Student: The target is an outer membrane beta-barrel protein from an unclassified Sulfurimonas.

Target sequence: MRGAAVLLAATLLCAADRSGPYLEAGAGLGGYNDDGRRATISTETVPQYRFGAGAFINRHLSVSLQYAQFGDFEGKTGAGETSREAFKVLSADVTGHYPLFNETVDIFARFGAGELYWDQSRPERKSSSAGTLVYGIGVGIRALSWLTVNAGYDFYQFGMDENGTSYKMNLGSAYIGLQVQF

Starting binder: SEEEEANLDLLLAFLEVSGAAIRDKDIMNRLFKAGDEGSVEGFVDVFSDFLVRLAEAYRRRRQ

Co-folded model of the target and the binder:
């Protein structure tokens, strides 16, 4: 069932001339920065995973829905309690591509917006969400006609209000990924 | 041109479907579950469904 549905979707999207659908996944390291004002964070980096789907509109422009999941950042509250915080992002992205060497190499830049989900499991369980901006850069290498290996760096910017104070917060991700095109 | 119209229709279909997906709690719950279980199949299912919805929205705009 799902194999046939994916093939049908790919066929329909390819009929748009100069477009190609894709799936992608990647892994890397993520970092968090809150201007040093919310909590003392002891974990400097965490694993980060990403999944997505999109389509090339043409050779210079693609669009995608992306999901990013960061591992737990640990630190201390002002009261000395252990904090554990996790972030997840779902975003809609537009990516510009600068192909080189007959499309063997691709330098790209990404800009998007979406919703970031924040979960705290310690000291108390709570969750929240906020709108986020996403931007990044990267390089892709076409290993096969249907397979690209990429590496990049994405930034996520969002804000949170806590105790009447508004904090500007950032996540960063350095990643390696695979993109399967059909 | 016809090519430019098709590209615009695909972009508009993408904005429609992706905006709906970001606001859809069922999609987010499925993604959370796939992450909790470490299920690659779960992620593929969600994103394959997205591609189908994108294709359907694109076709509606082309008609």

Tutor: All structures and binding effects here are computed predictions, not laboratory measurements.

Student: What is the predicted effect of valine in place of Ala6 and phenylalanine in place of Ser18, both in the binder's first helix?

Tutor: Unfavourable: predicted binding suffers greatly, and no reliable bound arrangement emerges. In the parent, Ala6 makes no lasting contact, and Ser18 only grazes the target's Leu65 and Ala92. A large ring may not fit there, though either replacement could be responsible.

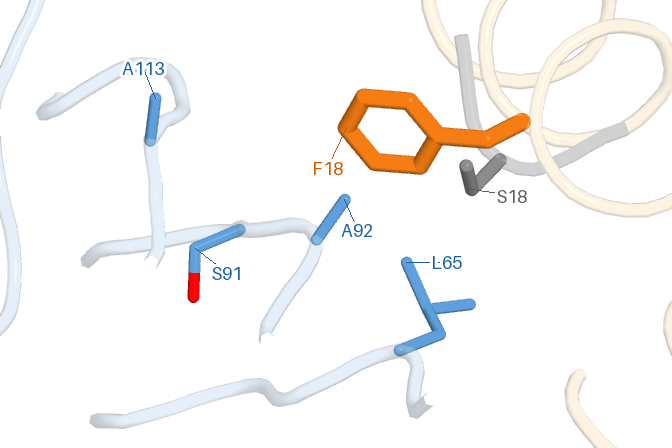
Phenylalanine (orange) in place of the binder's Ser18 (gray), with target residues Leu65, Ser91, Ala92 and Ala113 in blue. Each close-up shows one of several predicted models, with close polar atoms joined by dashes; the text goes by what most predictions agree on, which may be fewer bonds.

Student: Does serine in place of Phe43, in the third helix, enhance predicted affinity over the parent?

Tutor: No, it is diminished. Phe43 rests against the target's aromatic Phe51 and Tyr67, while serine reaches only Phe51. A small polar side chain probably covers this patch poorly.

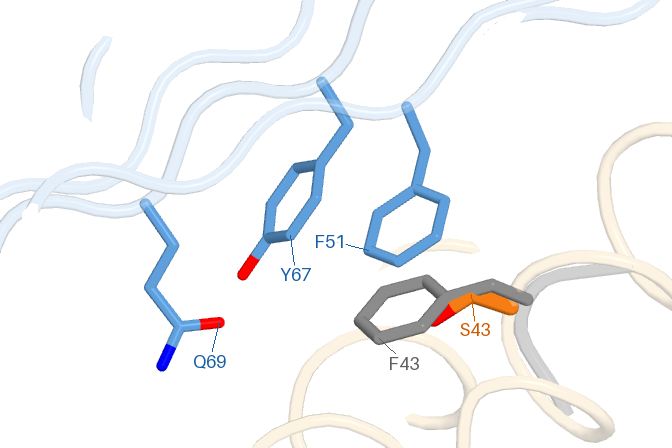
Serine in place of Phe43, with the target's Phe51, Tyr67 and Gln69.

Student: Is a candidate with asparagine in place of Asp45 and arginine in place of Leu51 expected to outperform the parent?

Tutor: No, it is expected to underperform badly. Asn45 gives up the salt bridge to the target's Arg2. Leu51 lies against the target's Pro21, Leu23 and Ala53, whereas arginine keeps Pro21 and reaches Phe182. The binder's Val52, Leu54 and Ala55 also lose contacts with the target's helix. A charge in this greasy pocket is plausibly costly, but the two effects cannot be separated.

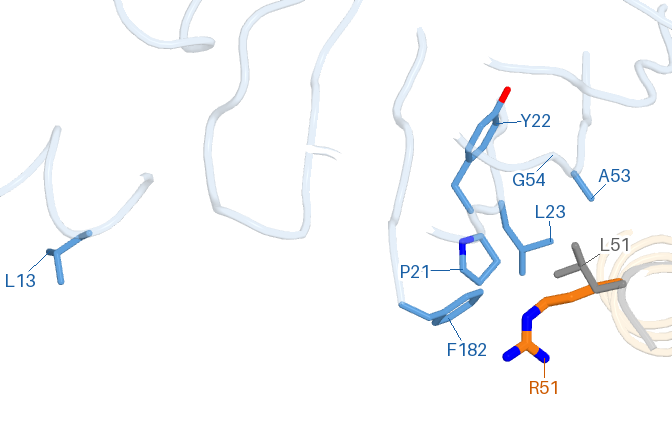
Arginine in place of Leu51, with target residues including Pro21, Leu23, Ala53 and Phe182.

Student: I need a binder at least as good as the parent. Does proline in place of Phe47 clear that bar?

Tutor: No, it is predicted to fall far short, with no dependable placement on the target. Phe47 spreads across the target's strands at Phe51, Gly52, Ala53, Leu65 and Tyr67. Proline removes that broad ring and, lacking a backbone amide hydrogen, probably disrupts the third helix too.

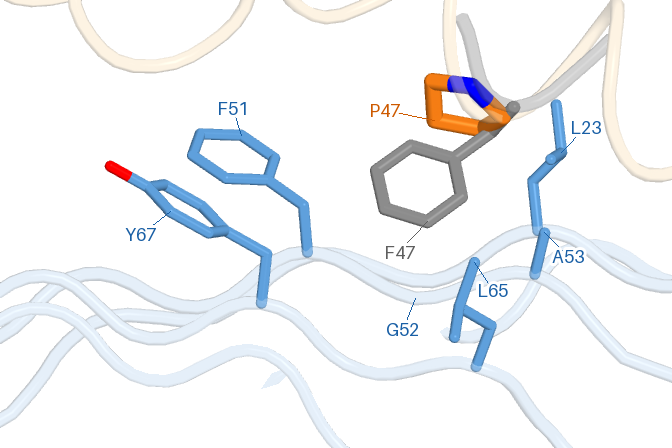
Proline in place of Phe47, with target residues including Phe51, Gly52, Ala53, Leu65 and Tyr67.

Student: How does asparagine in place of Ser48 affect modelled binding?

Tutor: It is essentially unaltered, so the parent stays. Serine brushes the target's Val6, and asparagine brushes its Leu23 instead. The binder's Asp45 loses its salt bridge to the target's Arg2, and Val52 leaves the target's Ala5, which suggests those contacts contribute little.

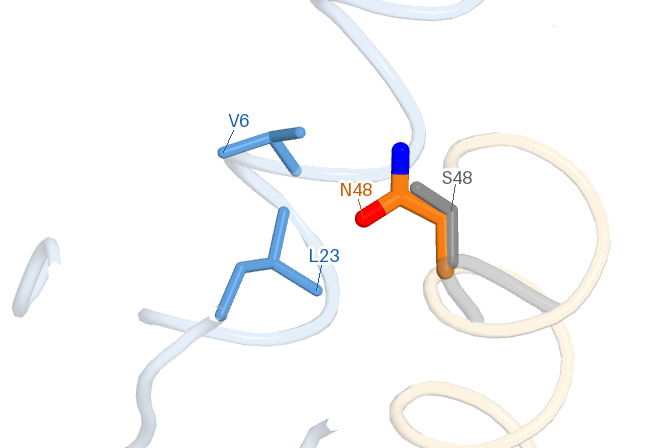
Asparagine in place of Ser48, with the target's Val6 and Leu23.

Student: Does tyrosine in place of Phe47 give higher computed affinity?

Tutor: No, lower. The ring keeps most of its neighbours, and tyrosine hydrogen-bonds to the target's backbone at Phe51, Leu65 and Tyr67. The binder's Asp36 also gains a salt bridge to the target's Lys88. However, binder Phe50 loses target Ala53, binder Leu51 loses target Leu23, and binder Glu3 sits near the like-charged target Asp17. Accommodating the hydroxyl may shift the binder at a cost the new bonds cannot repay.

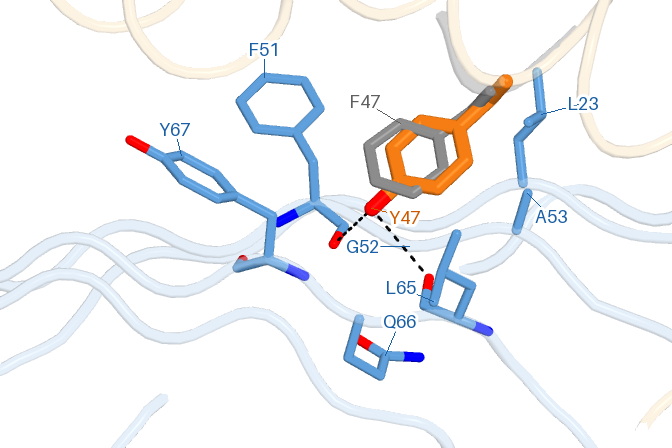
Tyrosine in place of Phe47, with target residues including Phe51, Ala53, Leu65 and Tyr67.

Student: With leucine in place of Phe14 and methionine in place of Ile22, does the candidate outperform the parent?

Tutor: No, it underperforms by a wide margin in the prediction, and its position on the target is uncertain. In the parent's first helix, Phe14 covers the target's Val63, Ser64 and Ala92, and Ile22 meets its Leu65, Leu90, Ser91 and Ala92. Both replacements are hydrophobic, so shape seems to matter, at one position or both.

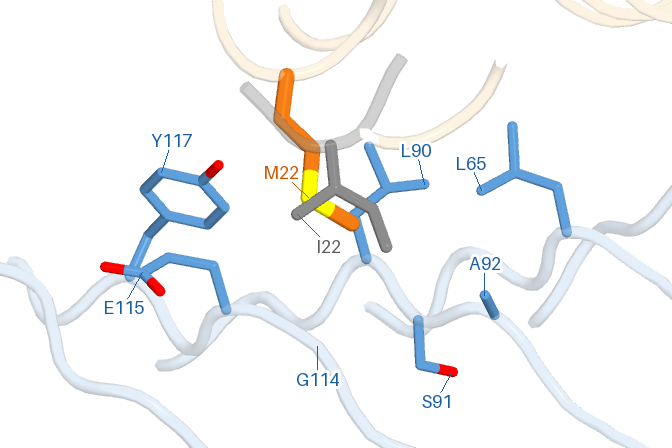
Methionine in place of Ile22, with target residues including Leu65, Leu90, Ser91 and Ala92.

Student: Do lysine in place of Ala55 and isoleucine in place of Arg59 at least equal the parent?

Tutor: Yes, they are predicted to roughly match it, and the parent is retained. Ala55 nestles against Ala9, Leu12 and Leu13 in the target's helix, and Arg59 skims that same Leu12. Neither new residue holds a contact, and the binder's Asp45 and Val52 lose theirs too. The grip on this helix appears to be secondary.

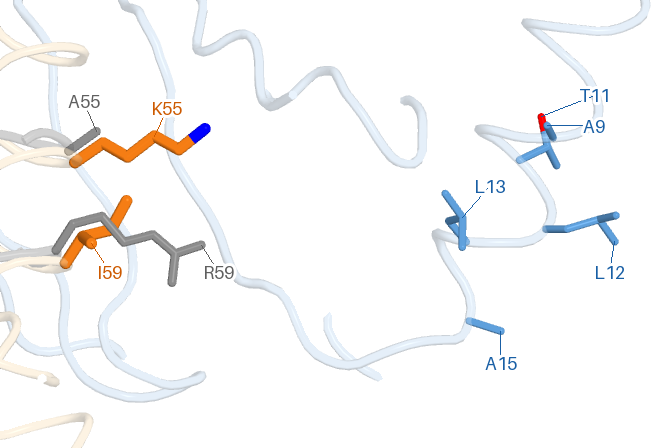
Lysine in place of Ala55 and isoleucine in place of Arg59, with target residues including Ala9, Leu12 and Leu13.

Student: What does methionine in place of Phe14 do to binding?

Tutor: Predicted binding suffers severely. Methionine still touches the target's Val63 and Ser64 but misses Ala92. Since this replacement comes alone, it shows that position 14 is sensitive. A flat, rigid ring probably spans these strands better than a flexible chain.

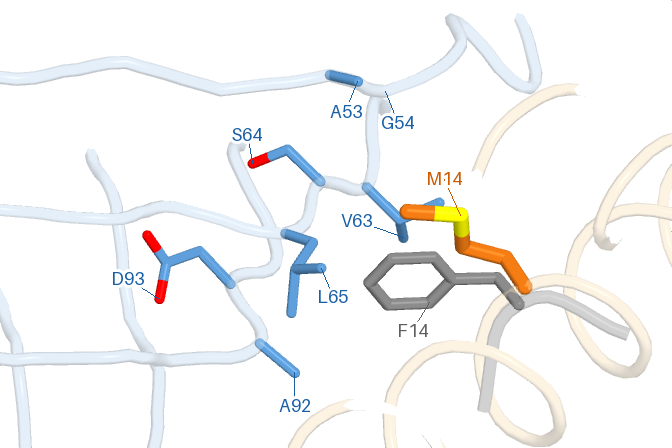
Methionine in place of Phe14, with target residues including Val63, Ser64 and Ala92.

Student: Is affinity enhanced with tyrosine in place of Phe14 and valine in place of Phe47?

Tutor: No, expected affinity is sharply diminished, and no convincing complex forms. Tyrosine would bring a hydroxyl to the surface around the target's Val63 and Ala92, while valine is probably too small to stretch from its Phe51 to Leu65. Either could explain the result.

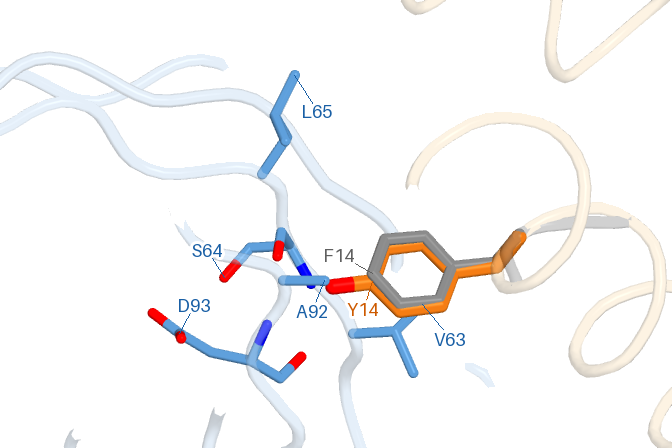
Tyrosine in place of Phe14, laid onto the parent's pose, with target residues including Val63, Ser64 and Ala92.

Student: Do glutamate in place of Asp45 and lysine in place of Arg59 beat the parent?

Tutor: No, the two designs are predicted to perform alike, so neither replacement is kept. Both preserve charge. Glu45 maintains the salt bridge to the target's Arg2, and Lys59 touches its Leu12 as lightly as arginine does.

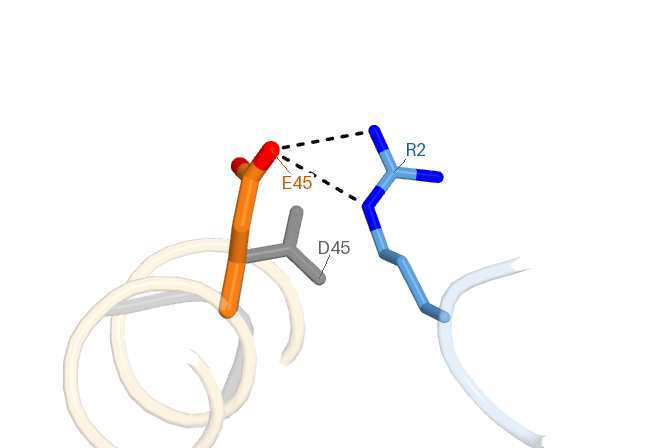
Glutamate in place of Asp45, with the target's Arg2.

Student: Does a candidate with leucine in place of Met28 and methionine in place of Arg59 reach the parent's standard?

Tutor: Yes, and it surpasses it in predicted binding, becoming the new parent. Met28, in the second helix, contacts the target's Leu90 and Tyr117, while leucine keeps only Tyr117. Met59 loses arginine's faint touch on the target's Leu12. These contacts do not explain the gain, and neither replacement can be credited alone.

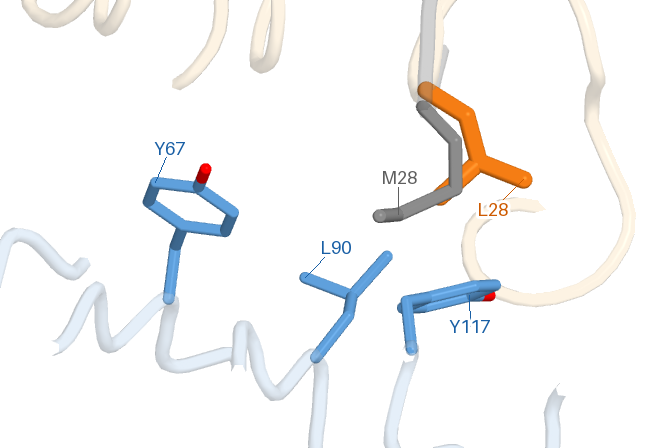
Leucine in place of Met28, with the target's Tyr67, Leu90 and Tyr117.

Student: What is the effect of valine in place of Ile22 and isoleucine in place of Phe43?

Tutor: Strongly unfavourable for computed binding, with no trustworthy bound position. Both side chains shrink, which may leave gaps beside the target's Leu65 and Leu90 for valine, and beside its Phe51 and Tyr67 for isoleucine. Their shares of the loss are unknown.

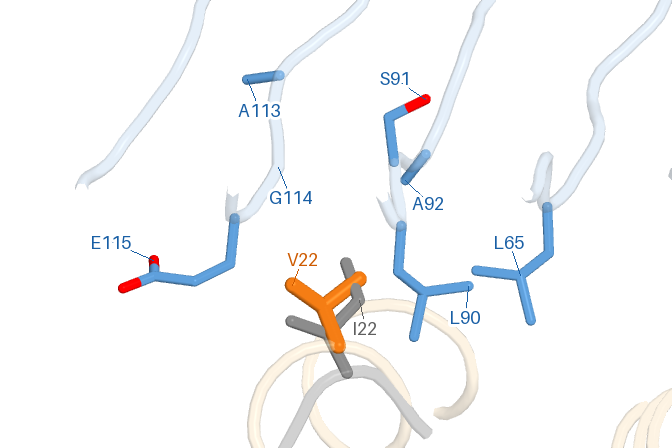
Valine in place of Ile22, with target residues including Leu65, Leu90, Ser91 and Ala92.

Student: Does glutamate in place of Asn7 enhance affinity?

Tutor: Yes, predicted affinity is greatly enhanced, and this candidate becomes the parent. Asn7, in the first helix, lies against the target's Ile57. Glutamate keeps that contact and extends to the target's Asn58. No salt bridge appears, so the benefit may come from its longer reach and its greater tendency to form a helix.

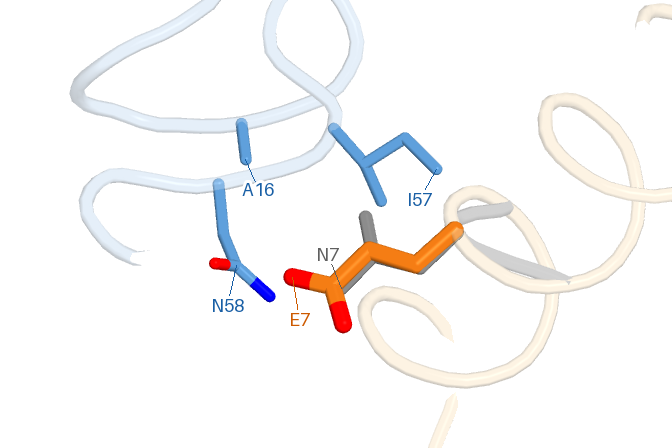
Glutamate in place of Asn7, with the earlier binder laid onto the new pose, beside the target's Ala16, Ile57 and Asn58.

Student: Does serine in place of Glu7 outperform the parent?

Tutor: No, it is modelled to underperform heavily. Serine loses the target's Asn58 and only just reaches Ile57. Like the result with asparagine, this suggests that a shorter side chain serves this position less well.

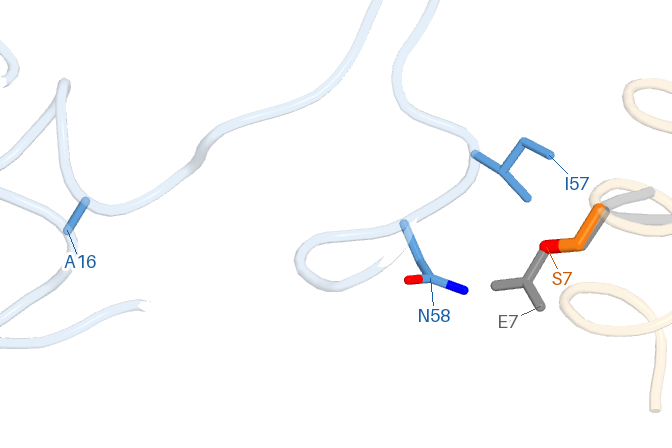
Serine in place of Glu7, with the target's Ala16, Ile57 and Asn58.

Student: Which design is best overall?

Tutor: The one carrying Glu7, Leu28 and Met59. It is predicted to bind far better than the starting design, and its modelled interface is confident.

Final binder: SEEEEAELDLLLAFLEVSGAAIRDKDILNRLFKAGDEGSVEGFVDVFSDFLVRLAEAYMRRRQ

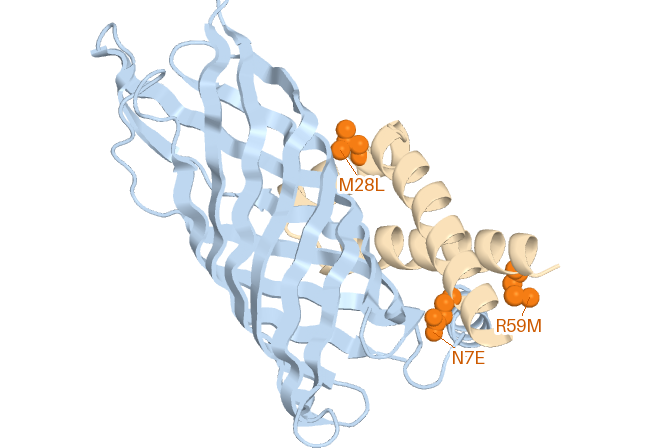
The final complex, with the target pale blue, the binder pale orange and the side chains that differ from the start as orange spheres.

Student: What does this target want from a binder?

Tutor: The predictions favour close hydrophobic coverage of its strands. That means phenylalanine at binder position 14 over the target's Val63 and Ala92, at 43 against its Phe51 and Tyr67, and at 47 across its Gly52, Ala53 and Leu65. They favour glutamate at 7, reaching the target's Ile57 and Asn58. The binder's Ile22 and Leu51 also look worth keeping, and Leu28 with Met59 helps, though all that evidence comes from paired replacements.

The binder's contacts with the target's helix, including the salt bridge to Arg2, seem more forgiving. The predictions argue against a flexible chain at 14, serine at 7 or 43, and proline or an added hydroxyl at 47. More tentatively, they discourage bulk at 18 and positive charge at 51.